Nanobody side-chain swaps against an OsmC family protein

The site on this target, a membrane-anchored OsmC family protein from Alphaproteobacteria, poses a problem of mixed charge. Its strands display arginines close to glutamates, with a small nonpolar patch alongside, so a binder side chain that pairs with one residue risks repelling the next. All structures and outcomes here are computed predictions, untested by experiment.

Target sequence: MQWRMTAQLSQGGELRLDLAGNGPDAGGATDAWTPVDFLAAAVAGCFVKSCQMVLQALGEAERHIEAHVELDKADAKPNRVGRARIRYMIDGLDADRAARIAKDAKRICTVTNTLNCEFELAI

Starting nanobody: EVQLVESGGGLVQPGGSLTLSCAASGFTSDIKDMAWYRQAPGKKRELVAFIIDDGTSRYMDSVKGRFTISRDNAKNSVYLQMNSLRAEDTAVYYCAAASFSRGKLSWGQGTLVTVSS

Predicted starting complex, target first:
């Protein structure tokens, strides 16, 4: 079982969250979101904002940042998320530099540091 | 043990179109994510687009609305439809796949796209 969430942080700092594969209704309603979808949103939102914080600390311009988060349910009890995958795009950066920003963002992200599950930075 | 072979590159005028293809072979049942990267002359490789197993796709901003990534799981192939090409799209394009083994991407050898008047 998986929960998926996409976060987009614009150059102006606007954060948008979309439930992957099912997106919220046009009115921005979250009534289709399960509690774990909100957890995925917290991971995705924290990660993209952390990327922006890393860029700002380096004196870089703000960029469009996207993350697609996939949470996998653990096979063993108790019921929990066992793994989180974060796929990311940071506009205007080469792959090596984007990976460095993402690694630093993961390290400073409060939400990912709070969760006791495996984390994987993909793509 | 996934092998990736790109094709479809070539010379095209600005405003033109190309379709890149990437065929995967070997142990393809574990392929989860597929992506296109590109490396322009004198620059480092950058992620262009990725597509995951449910068809969800994401694009770098400079190609949104012009490029479309798609996959055919029956043929173990990923495609990049490139429209409204610009000189800055000139690069070697690489197909990549995330195999069962995490943190390791399999790479193709690349296909050259040249956009020139």
């Amino acid at each position: 079982m998986q929960w998926r969430m996409t976060a987009q942080l614009s150059q102006g700092g606007e954060l948008r969250l979309d439930l992957a594969g099912n997106g919220p209704d046009a009115g921005g309603a979250t009534d289709a979101w399960t509690p774990v979808d909100f957890l995925a949103a917290a991971v995705a939102g924290c990660f993209v904002k952390s990327c922006q914080m890393v860029l700002q600390a380096l004196g870089e311009a703000e960029r469009h940042i996207e993350a697609h988060v996939e949470l996998d349910k653990a096979d063993a009890k108790p019921n929990r998320v066992g793994r989180a995958r974060i796929r990311y795009m940071i506009d205007g950066l080469d792959a090596d530099r984007a990976a460095r920003i993402a690694k630093d963002a993961k390290r400073i992200c409060t939400v990912t540091n709070t969760l006791n599950c495996e984390f994987e930075l993909a793509i | 043990e996934v092998q990736l072979v790109e094709s479809g590159g070539g010379l095209v005028q600005p405003g033109g179109s190309l379709t890149l293809s990437c065929a995967a072979s070997g142990f393809t049942s574990d392929i989860k994510d597929m992506a296109w990267y590109r490396q322009a002359p004198g620059k480092k490789r950058e992620l262009v687009a990725f597509i995951i197993d449910d068809g969800t796709s994401r694009y770098m901003d400079s190609v949104k609305g012009r490029f479309t990534i798609s996959r055919d799981n029956a043929k173990n192939s990923v495609y990049l439809q490139m429209n409204s090409l610009r000189a800055e799209d000139t690069a070697v394009y690489y197909c990549a796949a995330a195999s069962f083994s995490r943190g390791k991407l399999s790479w193709g050898q690349g296909t050259l796209v040249t956009v020139s008047s």

Numbering runs sequentially along each chain, not by an antibody scheme. Swaps are always in the binder, and target residues are marked as such. The reference is the best design so far, initially the starting nanobody.

The mutant with K32->Q in CDR1 and I52->W in CDR2 is predicted to bind far more weakly than the reference. K32 forms a salt bridge with target E70, and I52 rests on target R87. The mutant has no reliable placement, perhaps because glutamine gives up the charge pair or tryptophan crowds the arginine.

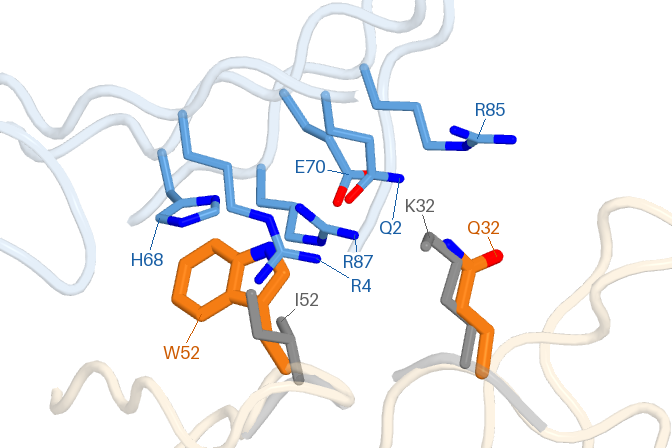
K32->Q and I52->W overlaid on the reference pose near target E70, R85 and R87, with old side chains gray, new ones orange and target residues blue. These views use one predicted model apiece and draw its polar contacts as dashes; the description keeps to bonds found in a majority of the models.

Were the binder to take on F50->W and R102->S, the predicted result would be a large loss of binding. F50 in CDR2 lies against target R87, M89 and I123, where a larger ring may not fit. Serine in CDR3 would ease R102's repulsion with target R83 and R85 but sacrifice its packing. No dependable complex emerges.

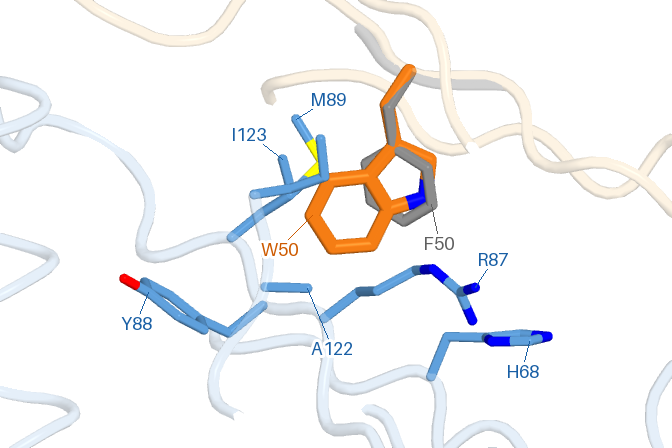
F50->W on the reference pose, among target R87, M89 and I123.

F50->R with G103->Y, against the reference: predicted far worse. Arginine brings positive charge to the nonpolar patch beside target R87, while tyrosine adds bulk where a CDR3 glycine only grazes target E120. Either could explain why the docking becomes uncertain.

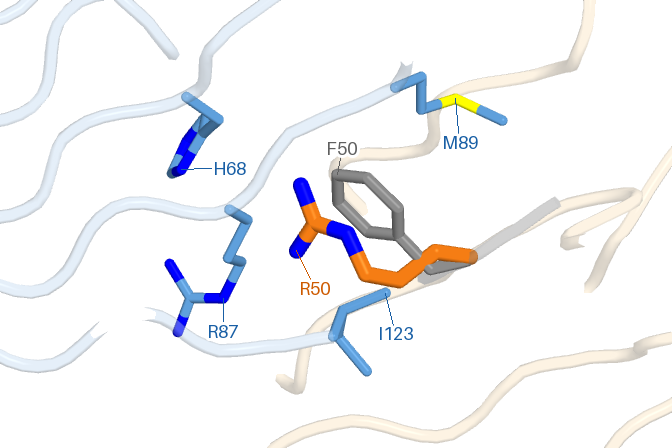
F50->R on the reference pose, facing target H68, R87, M89 and I123.

The F50->V, D53->W mutant is modelled as binding much more weakly than the reference. Valine stays nonpolar but probably cannot span the patch as the ring does. Tryptophan removes the CDR2 salt bridge from D53 to target R4, and the binder finds no convincing position.

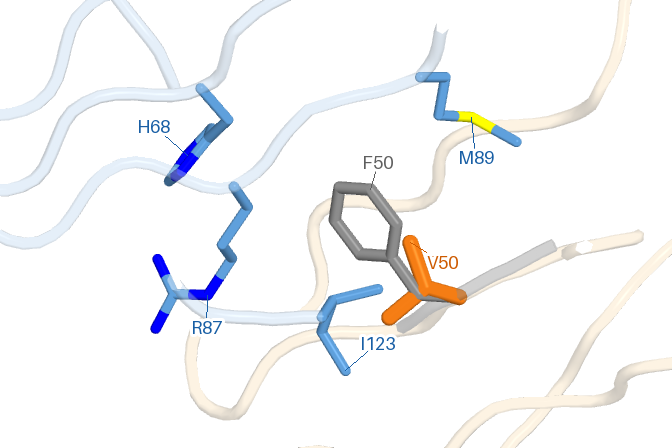
F50->V on the reference pose, beside target R87, M89 and I123.

Making T56->S and R58->K in CDR2 would bring a steep predicted drop in binding. T56 merely brushes target H68, whereas R58 lies on target T6 and pairs with target E66. Both swaps are conservative, yet the placement becomes unreliable. Arginine's reach and flat hydrogen-bonding group may matter beyond its charge.

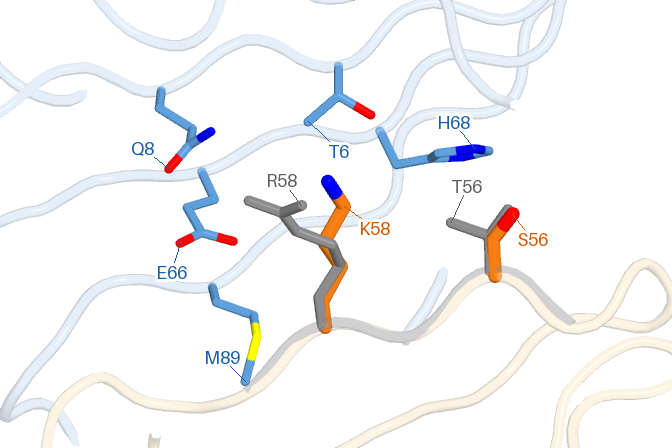
T56->S and R58->K on the reference pose, near target T6, E66 and H68.

D33->E with I52->W, against the reference: computed as far worse. D33 in CDR1 forms a salt bridge with target R87, which I52 also touches. Enlarging both side chains may overfill that spot, though no trustworthy pose is available to confirm it.

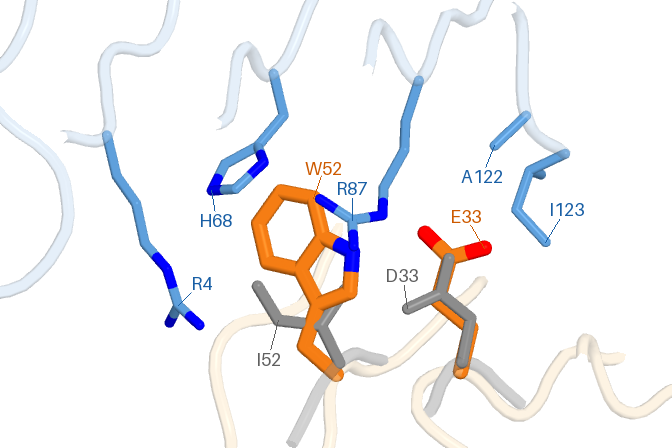
D33->E and I52->W on the reference pose, around target R87 and I123.

The mutant with G103->R and K104->G in CDR3 is predicted to bind far more tightly than the reference. Where glycine hardly reaches the target, R103 hydrogen bonds to the backbone of target F119. Position 104 makes no lasting contact before or after, though glycine may help the loop bend. Elsewhere, I52 gains packing on target R4, and D61 a hydrogen bond to target H64. The new loop anchor is a plausible cause, but neither swap is tested alone. Both carry forward in the new reference.

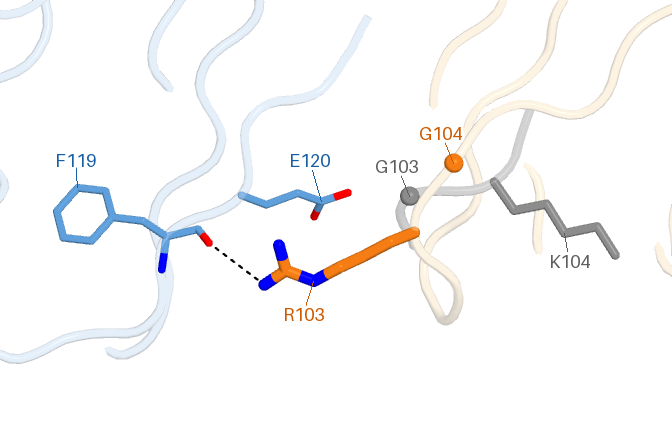
G103->R and K104->G beside target F119 and E120.

Were the binder to adopt K32->F and D33->L, a large loss of binding would be expected. These nonpolar side chains cannot make the CDR1 salt bridges to target E70 and R87. The mutant has no settled pose, suggesting that nonpolar surface is a poor substitute here.

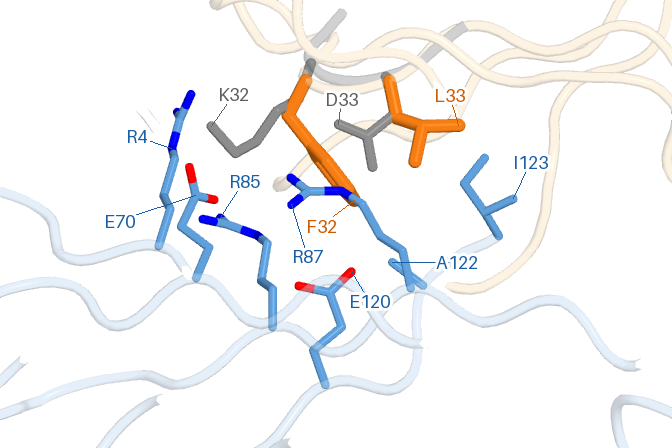
K32->F and D33->L on the reference pose, near target E70, R85 and R87.

D54->E with L105->A, against the reference: predicted much worse. D54 in CDR2 pairs with target R4, and L105 in CDR3 only skims target I123. Charge is preserved and little contact is at stake, so the contacts do not explain why the docking turns doubtful.

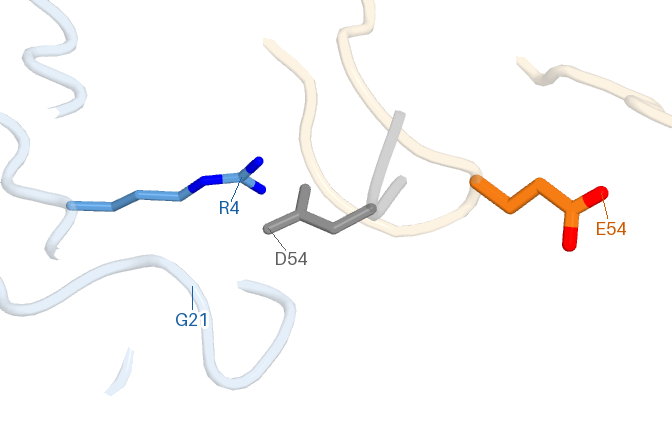
D54->E on the reference pose, next to target R4 and G21.

The F50->N, Y59->I mutant is computed to bind far more weakly than the reference. Y59 in CDR2 has only glancing contact with target E66 and M89. Asparagine puts a small polar group on the patch F50 covers, a likely contributor to the uncertain placement.

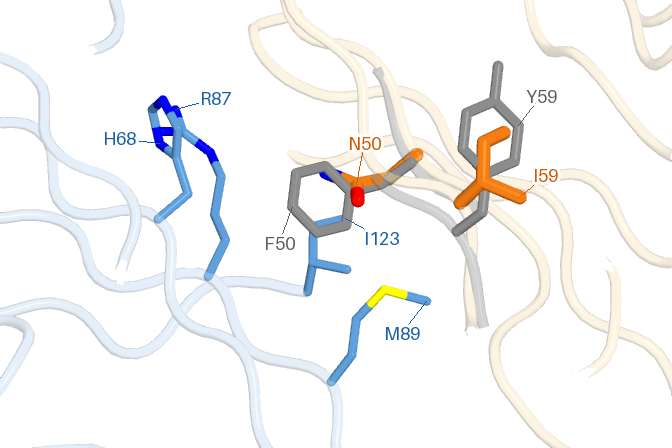
F50->N and Y59->I on the reference pose, with target R87, M89 and I123.

Taking on R58->N and R103->F would cost the binder much of its predicted binding. R58 now hydrogen bonds to target Q8 while pairing with target E66, and asparagine is shorter and neutral. Phenylalanine's side chain cannot donate a hydrogen bond to target F119. No credible pose results.

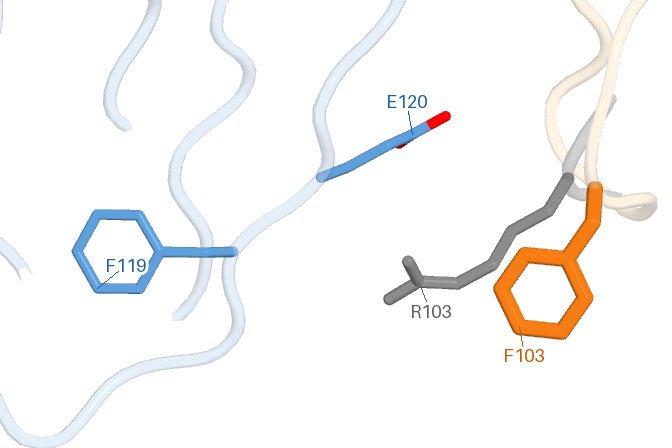
R103->F on the reference pose, beside target F119 and E120.

K32->E with F100->D, against the reference: modelled as far worse. Acids might seem suited to the nearby arginines, including target R83 and R85, which F100 in CDR3 lightly touches. But E32 would face target E70 with like charge, which may help explain the lack of a clear docking position.

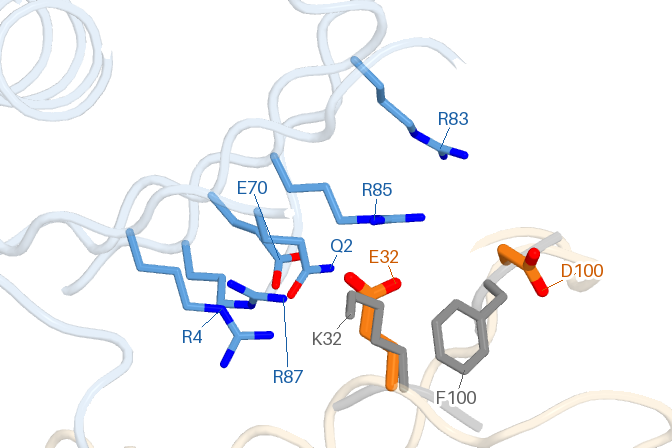
K32->E and F100->D on the reference pose, among target R4, E70, R83 and R85.

The I52->L, F100->Y mutant is predicted to bind more tightly than the reference. Leucine, the same size as isoleucine but branched differently, rests on target H68 instead of target R4 and R87. Y100 turns a marginal contact into a backbone hydrogen bond with target R85. Framework M60 now meets target M89, and R103 gains a salt bridge to target E118. D33 loses its packing on target R87 and sits near the like charge of target E70. The gain may reflect several small adjustments across the interface, and both swaps join the reference.

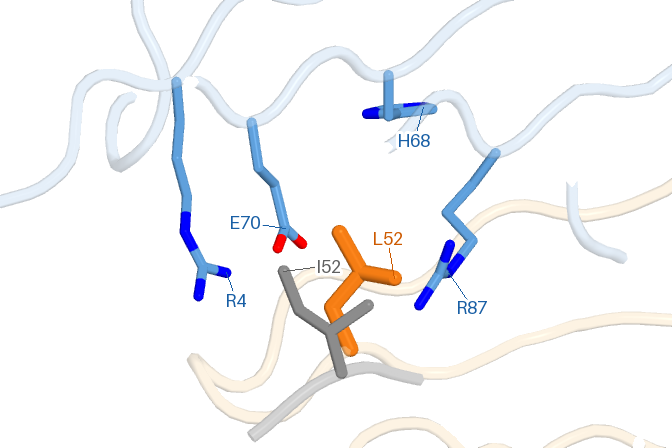
I52->L among target R4, H68, E70 and R87.

Were the binder to take on D54->Y and R103->N, predicted binding would fall sharply. The neutral replacements forfeit salt bridges to target R4 and E118, and asparagine may be too short to reach target F119. With both loops altered, the placement is unreliable.

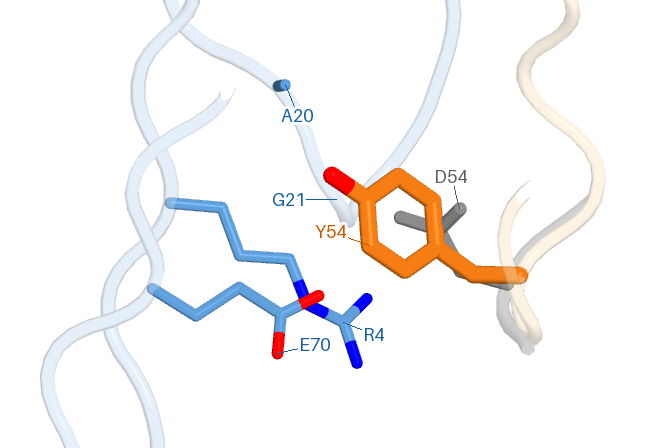
D54->Y near target R4, A20, G21 and E70.

K32->Y with R103->D, against the reference: predicted far worse. Tyrosine drops the charge pair with target E70, and aspartate would turn attraction to target E118 into repulsion. Either could account for the absence of a well-defined complex.

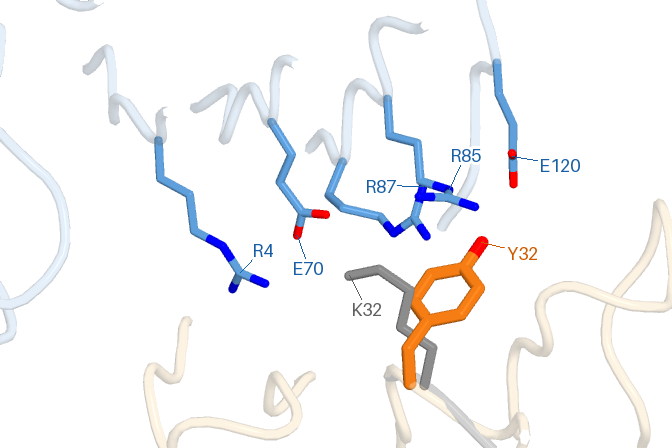
K32->Y on the reference pose, near target E70, R85 and R87.

The D33->L, T56->H mutant is expected to bind more weakly than the reference. It docks differently: L33 lies on target M53 and A57, and H56, at a position previously without steady contact, packs against and hydrogen bonds to target R107. Losing the salt bridge from D33 to target R87 may release the original pose, and the new contacts apparently do not compensate.

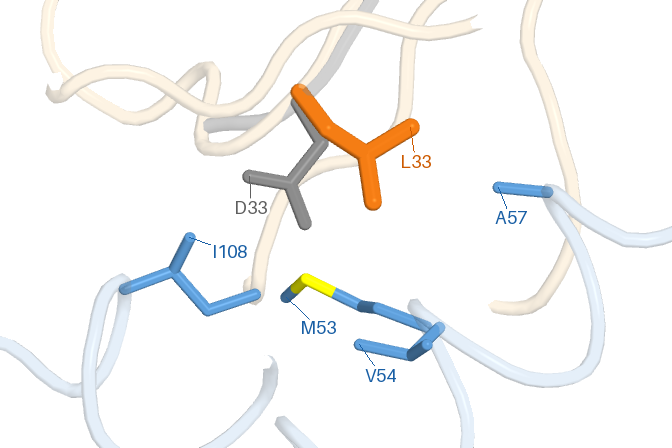
D33->L near target M53, V54 and A57, with the old binder laid onto the new pose.

Introducing K32->E and D33->Y would give a large predicted loss of binding. Both CDR1 salt bridges, to target E70 and R87, lose their binder partner, and no secure pose remains. Moving the acid along by one residue seems a poor match for the target's charge layout.

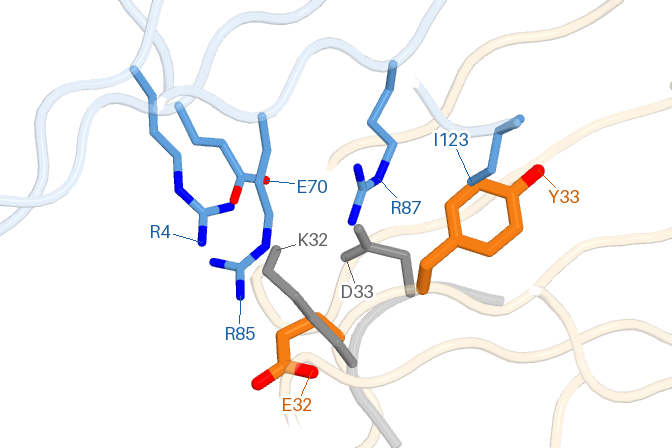
K32->E and D33->Y on the reference pose, near target E70, R87 and I123.

The best design overall carries I52->L, F100->Y, G103->R and K104->G, and is predicted to bind far better than the start.

Final sequence: EVQLVESGGGLVQPGGSLTLSCAASGFTSDIKDMAWYRQAPGKKRELVAFILDDGTSRYMDSVKGRFTISRDNAKNSVYLQMNSLRAEDTAVYYCAAASYSRRGLSWGQGTLVTVSS

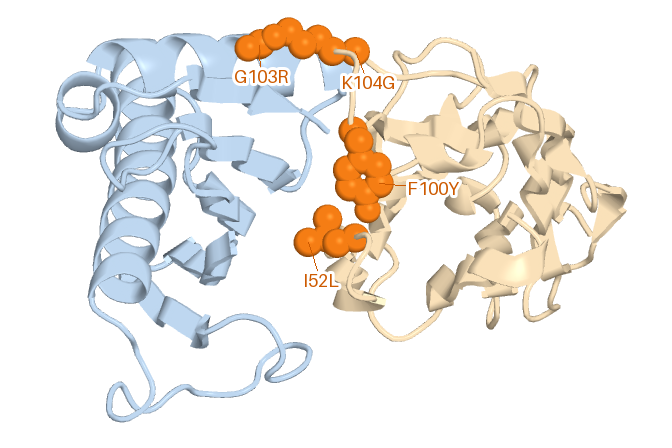
The whole final complex, with the target pale blue, the binder pale orange and side chains that differ from the start as orange spheres.

The predictions favor a binder that answers this target's charges one by one: K32 for target E70, D33 for target R87, D53 and D54 for target R4, R58 and K64 for target E66, and R103 for target E118 and the backbone of target F119. They favor nonpolar cover from L47, F50 and M60 around target M89, a medium aliphatic side chain at 52, and tyrosine at 100. The framework adds a backbone hydrogen bond from R45 to target A95, and contacts from D61 to target H64 and D91.

They disfavor replacing F50, placing tryptophan at 52, and neutralizing or reversing the paired charges. Even mutants that keep the charge but change its reach at 33, 54 or 58 fare poorly. Because every mutant carries two swaps, each single-position preference remains an inference.